User: The target is small ribosomal subunit protein uS5 from Katanobacteria: MNKMQENKNTKNNNFKDKRPQQDHGGIEDRVLKIRRVSTKRAGGSSFHFSALTASGDHAGNVGVAIAKSKENINAIRKSKDKARRQMINVEITKDGSIPHEVYIKNGASKLFLKPAPLGAGIIAGGSVRQILELAGIKNVSAKIIGTNNQISNAYTLIDALKSLRKLNYKGASVKPVIEEETE

The starting design is a 71-residue minibinder: DKLPEELRSRLLTQLLFARQEGKFKGARGLRIAIRRNYRALTGKDVSEKELSDLAKMFREIVGDPALDDDQ

Modelled complex:
């Protein structure tokens, strides 16, 4: 009963059809996208798998990573390990949101991230939604503009989240001015 | 009994792409997809024990709560 989180939902449990959605305080991983990659090398083509994953603790820490391997399961495992090492921390407000809005561009990927009131939920789709959930953000609006590339959007979201927080860990409480272009 | 690791990797890969393409959802859909792909890969029906093991392994890999045993 003390340490069986991942096995509980597959073993015979009398009253566990109402199982928890995830482990509290633990690191949860999700596979966001996989691809078969054909690489041309001397002597012909080879196939590798590419896996984009996200990892988070639902308590402000989240990371994403991509990794490749000849076997998909290894690509996923490598990606999860890398994502866990690349976690960033996001300050989550008492309403389960973010402290302020941010707009960020990475090439064709453009992301507008905005706080939302208590009860609004996560207004986002695809990989962006899953990353926000893993971070533990509960009320936020994320608008993706310019591309449907889930890999690019995932990294753009990480950059946006990195730019948000300036107050609970490093450099003390000063928030930098969120730069906006003068038109 | 158990699939060799190479065939298991291929099965899980097929399931990962199928899920990504929306070809199944939920725990019931996952089990149906396992039975179908296992038979296509091996020519044999998957046992209930191996089905349960594969489903568990797939759920742990993907991390999607929608694949849990609730309907």
């Amino acid at each position: 009963m003390n340490k069986m989180q991942e096995n509980k939902n597959t073993k015979n449990n009398n009253f566990k059809d109402k199982r928890p959605q995830q482990d509290h305080g633990g690191i949860e991983d999700r596979v966001l996208k996989i691809r078969r990659v054909s690489t041309k090398r001397a002597g012909g083509s080879s196939f590798h798998f590419s896996a984009l994953t996200a990892s988070g603790d639902h308590a402000g820490n989240v990371g994403v990573a991509i990794a490749k391997s000849k076997e998909n399961i290894n690509a996923i495992r490598k990606s999860k390990d890398k994502a866990r090492r690349q976690m960033i921390n996001v300050e989550i407000t008492k309403d389960g949101s973010i402290p302020h809005e941010v707009y960020i561009k990475n090439g064709a990927s453009k992301l507008f991230l905005k706080p939302a009131p208590l009860g609004a939920g996560i207004i986002a789709g695809g990989s962006v939604r899953q990353i926000l959930e893993l971070a533990g953000i509960k009320n936020v609006s994320a608008k993706i503009i310019g591309t449907n590339n889930q890999i690019s959007n995932a990294y753009t979201l990480i950059d946006a989240l990195k730019s948000l927080r300036k107050l609970n860990y490093k450099g003390a409480s000063v928030k930098p001015v969120i730069e906006e272009e003068t038109e | 009994d158990k699939l060799p690791e190479e065939l298991r990797s291929r099965l899980l890969t097929q399931l990962l792409f199928a899920r990504q393409e929306g070809k199944f959802k939920g725990a019931r859909g996952l089990r149906i997809a396992i039975r179908r792909n296992y038979r296509a890969l091996t020519g044999k029906d998957v046992s209930e024990k191996e089905l349960s093991d594969l489903a568990k392994m797939f759920r742990e890999i993907v991390g999607d709560p929608a694949l849990d045993d609730d309907q």

How does it sit?

Model: The structures and binding outcomes here are all computed predictions, not measurements. Along the binder's first helix, Ser9 and Thr13 hydrogen-bond to target Asn72, while Leu12, Leu16 and Phe17 cover a largely hydrophobic surface including target Ile34, Phe49, Ile73 and Ile76. Binder Gln20 meets a target strand. From the third helix, Ile61 and Val62 make backbone hydrogen bonds to target Lys80 and Val31, respectively.

User: Binder Leu16 touches target Ile34 and Ile76. True or false: L16M strengthens predicted binding.

Model: False; predicted binding gets far weaker, and no reliable pose emerges. In this setting, branched leucine may fit better than flexible methionine.

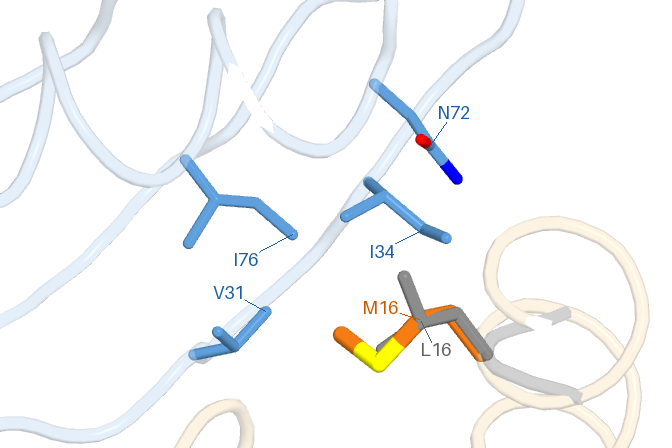
L16M overlaid on the earlier pose, with the old side chain gray, the new orange, and target Val31, Ile34, Asn72 and Ile76 blue. Only one of the repeated predictions is pictured each time, with dashes for its possible hydrogen bonds; a bond that most other predictions lack is treated as absent in the text.

User: Binder Phe17 lies against target Ile34, Arg35, Arg36 and Phe49. Would F17Q make a stronger or weaker binder?

Model: Much weaker, by prediction. The variant has no dependable placement, plausibly because a polar amide cannot replace the ring's broad nonpolar surface.

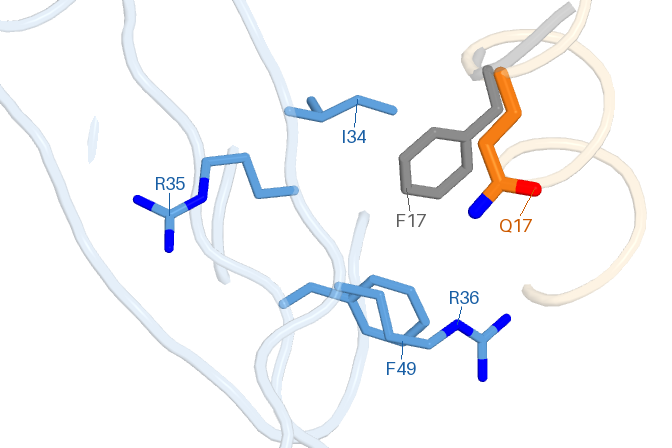
F17Q overlaid on the earlier pose, with target Ile34, Arg35, Arg36 and Phe49.

User: Rate S9E, which replaces the serine bonded to target Asn72.

Model: Very harmful, most likely. The modelled pose becomes uncertain; glutamate may be too long for this spot.

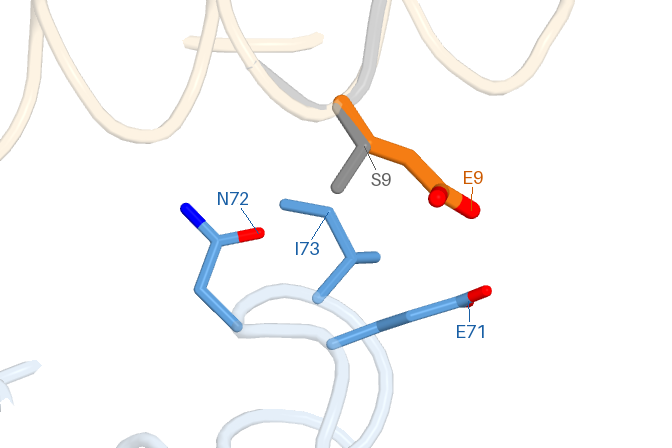
S9E overlaid on the earlier pose, with target Glu71, Asn72 and Ile73.

User: Binder Leu12 rests on target Ile73. True or false: L12G improves binding.

Model: False; computed binding drops sharply, with no clear docking position. Glycine removes the side chain and probably loosens the helix.

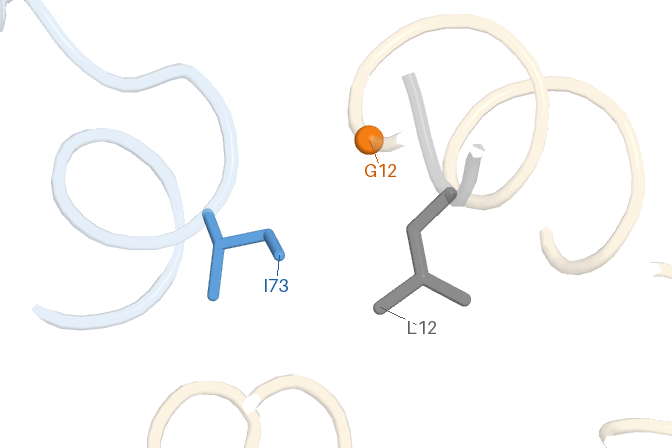
L12G beside target Ile73.

User: Binder Gln20 touches target Lys33 and hydrogen-bonds to the backbone of target Ile34. Stronger or weaker with Q20F?

Model: Stronger, as modelled, making this the running best. The ring spans target Val31, Leu32, Lys33 and Ile34, which probably outweighs the lost hydrogen bond. The pose shifts: binder Leu16 reaches target Asn72, binder Pro65 meets target Arg30, and binder Ser9 loses its hydrogen bond.

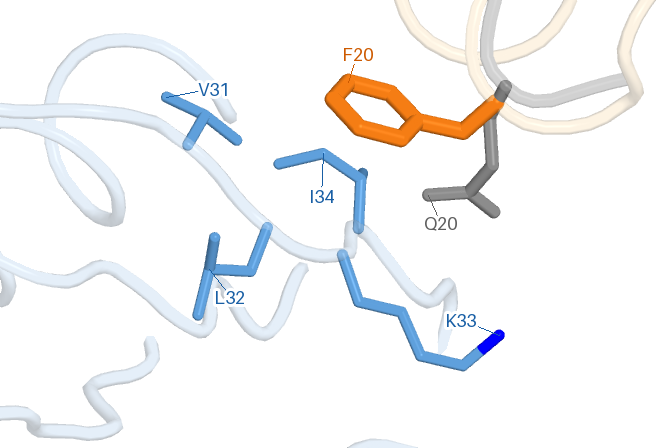
Q20F with target Val31, Leu32, Lys33 and Ile34.

User: Rate D68Y, at a binder loop position with no lasting target contact.

Model: Beneficial, most likely, and it joins Q20F in the running best. Tyrosine only grazes target Asp17 and Arg19, so contacts hardly explain the predicted gain. Removing a negative charge near Asp17 may help.

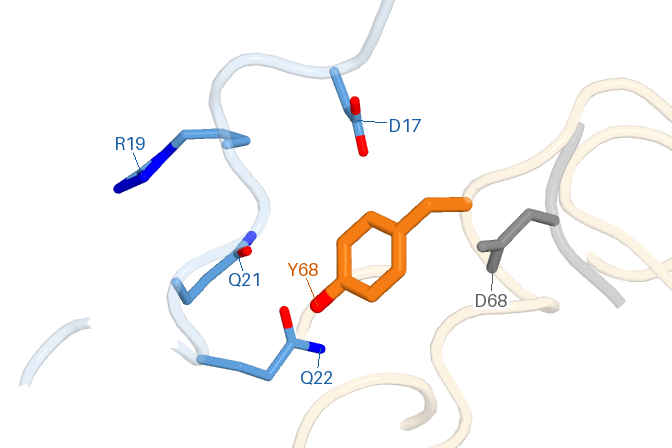
D68Y with target Asp17, Arg19, Gln21 and Gln22.

User: Binder Leu7, in the first helix, has no regular target partner. True or false: L7A strengthens binding.

Model: False; predicted binding is essentially unchanged. Alanine finds no partner either, suggesting this position lies outside the interface. Leucine stays.

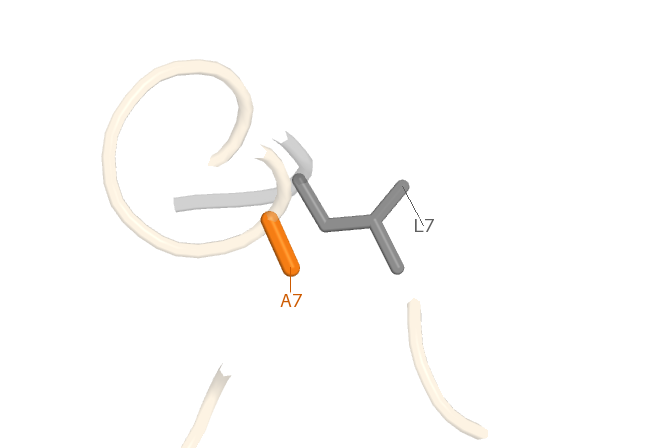
L7A, with no target residue close enough to draw.

User: Binder Thr13 now leans on target Phe49. Would T13P be stronger or weaker?

Model: Far weaker, the prediction says. Proline touches target Asn72 instead, and target Asp17 gains contacts with binder Arg31, Arg59 and Asp69, including a salt bridge to Arg31. These apparently cannot offset losing the Phe49 contact and putting proline in a helix.

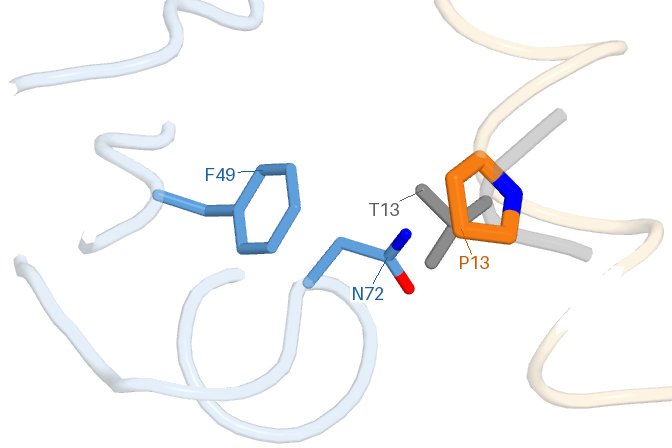
T13P with target Phe49 and Asn72.

User: Rate L16M with R59A. Binder Leu16 touches target Asn72 and Ile76; Arg59, in the binder's third helix, has no persistent target contact.

Model: Very harmful, most likely. No trustworthy pose is predicted, and the two replacements' effects cannot be separated.

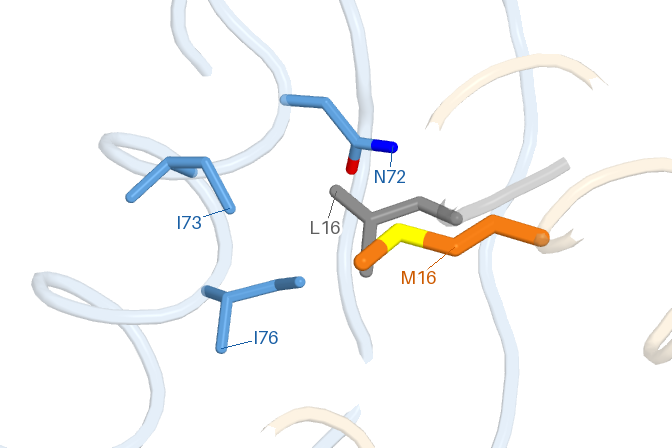
L16M with target Asn72, Ile73 and Ile76.

User: Binder Phe17 still covers target Ile34 through Arg36, plus Phe49. True or false: F17M improves binding.

Model: False; expected binding is about the same, so phenylalanine stays. Methionine keeps only target Phe49, and binder Asp69 approaches the like-charged target Asp17. Nonpolar contact with Phe49 may be what matters most here.

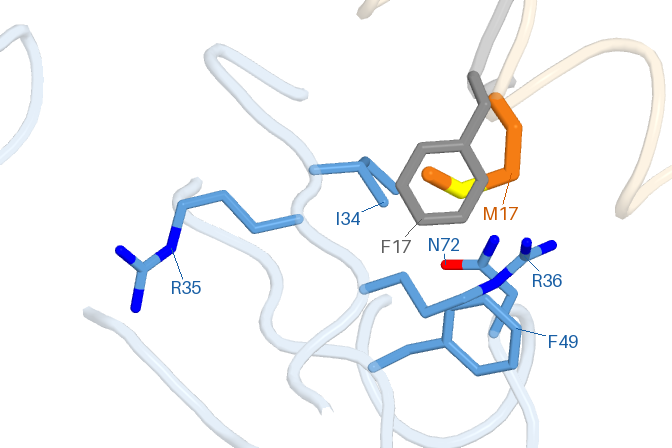
F17M with target Ile34, Arg35, Arg36, Phe49 and Asn72.

User: Stronger or weaker with T13V and L15V together? Binder Thr13 touches target Phe49, while binder Leu15 makes no consistent target contact.

Model: Predicted to be much weaker. The binder docks differently, with its Val13 against target Glu101, Val102, Tyr103 and Phe112 and its Val15 unengaged. Valine suits helices poorly, but either replacement could be responsible.

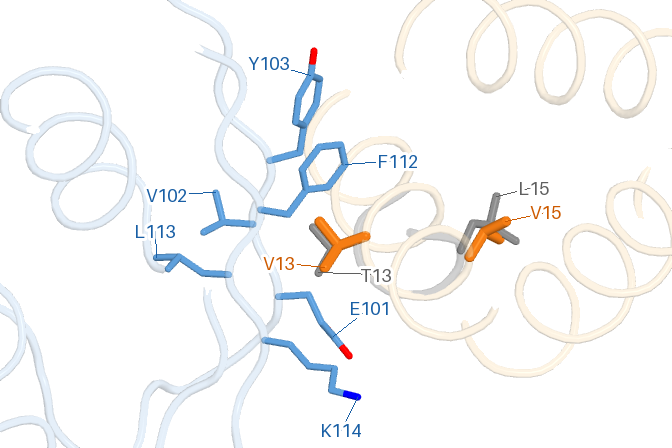
T13V and L15V, with the old binder overlaid on the new pose, near target Glu101, Val102, Tyr103 and Phe112.

User: Rate Y68H, replacing the tyrosine that brushes target Asp17 and Arg19.

Model: Harmful, most likely. The modelled pose shifts, and histidine holds no stable contact. Tyrosine may therefore contribute something beyond removing a charge.

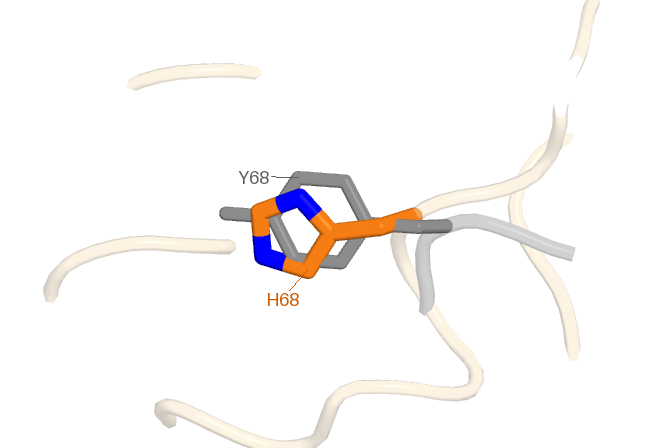
Y68H, with the old binder overlaid on the new pose and no target residue close enough to draw.

User: Binder Ser9 now skims target Glu71 and Ile73, and binder loop residue Pro65 rests on target Arg30. True or false: S9F with P65A strengthens binding.

Model: False; predicted binding falls steeply, leaving the pose unresolved. Phenylalanine might crowd the interface, or losing proline might slacken the loop.

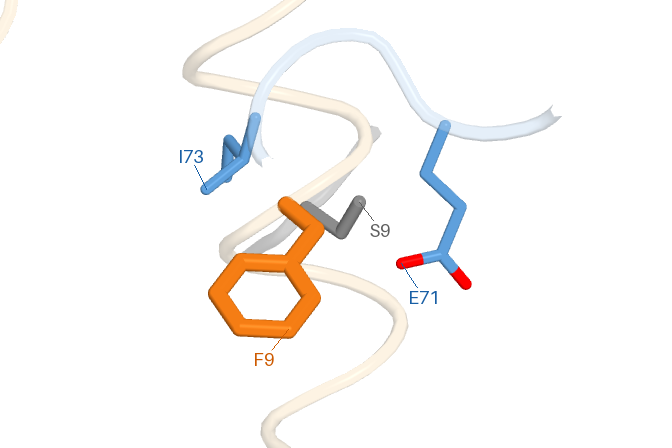
S9F overlaid on the earlier pose, with target Glu71 and Ile73.

User: Binder Phe20 spans target Val31 through Ile34. Would F20V be stronger or weaker?

Model: Far weaker, as computed, with no convincing pose. Valine is probably too short to cover that strand.

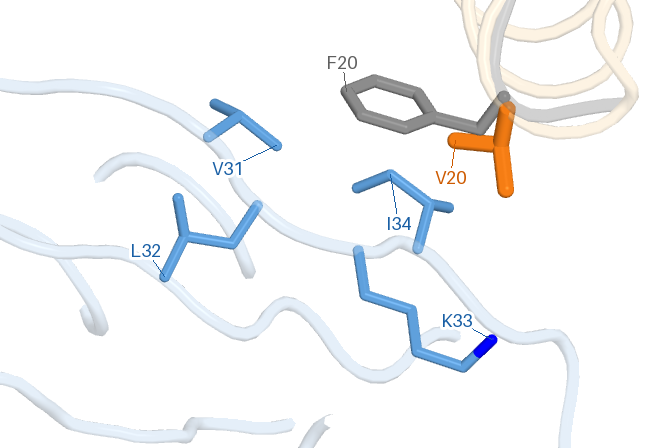
F20V overlaid on the earlier pose, with target Val31, Leu32, Lys33 and Ile34.

User: Rate T13A with Y68F. The binder's threonine touches target Phe49, and its tyrosine grazes target Asp17 and Arg19.

Model: Very harmful, most likely. The prediction settles on no firm arrangement. Each replacement removes a hydroxyl, and alanine also offers less packing surface, but the cause remains open.

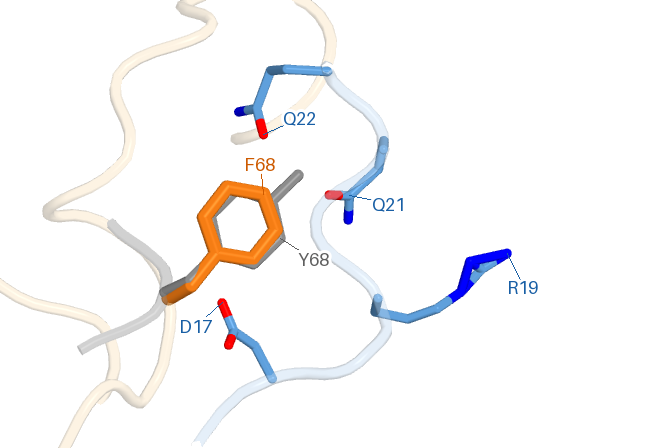
Y68F overlaid on the earlier pose, with target Asp17, Arg19, Gln21 and Gln22.

User: True or false: F17Y, adding a hydroxyl to the ring against target Ile34, Arg35, Arg36 and Phe49, improves binding.

Model: False; modelled binding gets much weaker. Tyrosine hydrogen-bonds to the backbone of target Arg36 but loses the packing. Satisfying the hydroxyl may pull the ring off target Phe49.

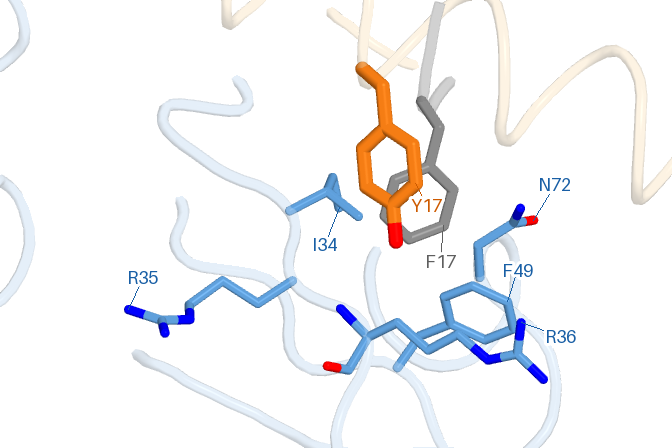
F17Y with target Ile34, Arg35, Arg36, Phe49 and Asn72.

User: Stronger or weaker with S9D and L16M? Binder Ser9 skims target Glu71 and Ile73; binder Leu16 touches target Asn72 and Ile76.

Model: Stronger, by prediction, and both enter the running best. Binder Asp9 sits against target Ile73, which binder Leu12 releases. Binder Met16 contacts target Ile34 and Ile76, and binder Thr13 regains target Asn72. Since L16M fared badly in other variants, its value seems to depend on its neighbours, though neither replacement can be credited alone.

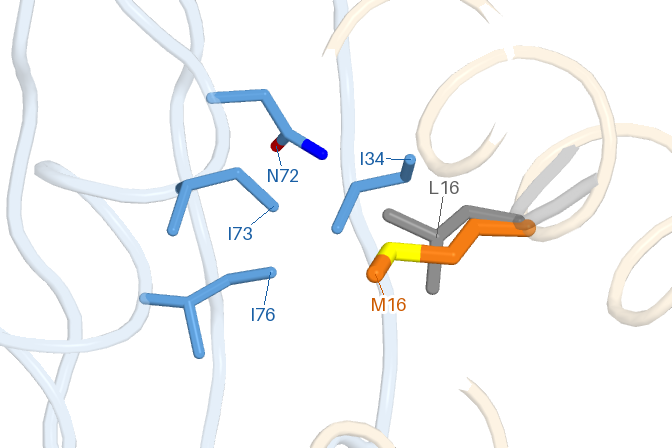
L16M, with the old binder overlaid on the new pose, near target Ile34, Asn72, Ile73 and Ile76.

User: Which design is best overall?

Model: The one carrying S9D, L16M, Q20F and D68Y, predicted to bind far better than the start, with a confidently modelled interface: DKLPEELRDRLLTQLMFARFEGKFKGARGLRIAIRRNYRALTGKDVSEKELSDLAKMFREIVGDPALYDDQ

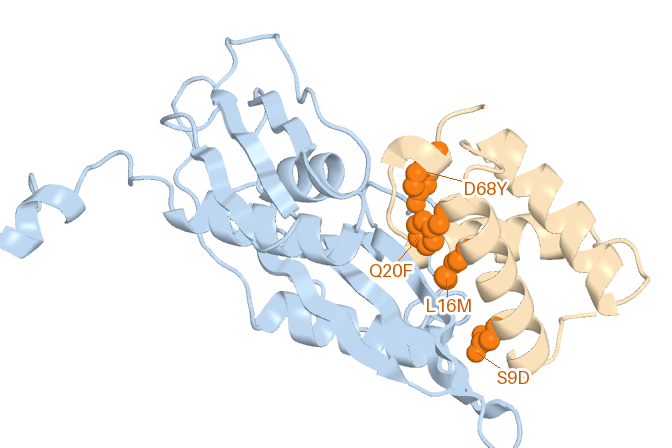
The final complex, with the target pale blue, the binder pale orange and side chains that differ from the start as orange spheres.

User: What does this target want from a binder?

Model: The predictions favor a helix laying nonpolar side chains across the target's strands and neighbouring helix. On the binder, that means phenylalanine at 20 along target Val31 to Ile34, phenylalanine or methionine at 17 against target Phe49, and threonine at 13 bridging target Phe49 and Asn72. Binder Asp9 and Met16 are favored as a pair, covering target Ile73, Ile34 and Ile76.

The binder's Ile61 and Val62 add backbone hydrogen bonds, its Pro65 meets target Arg30, and tyrosine is preferred at 68 despite little contact. The predictions argue against polar groups at 17, a small side chain at 20, glycine or proline within the contacting stretch of helix, and probably long or bulky residues at 9.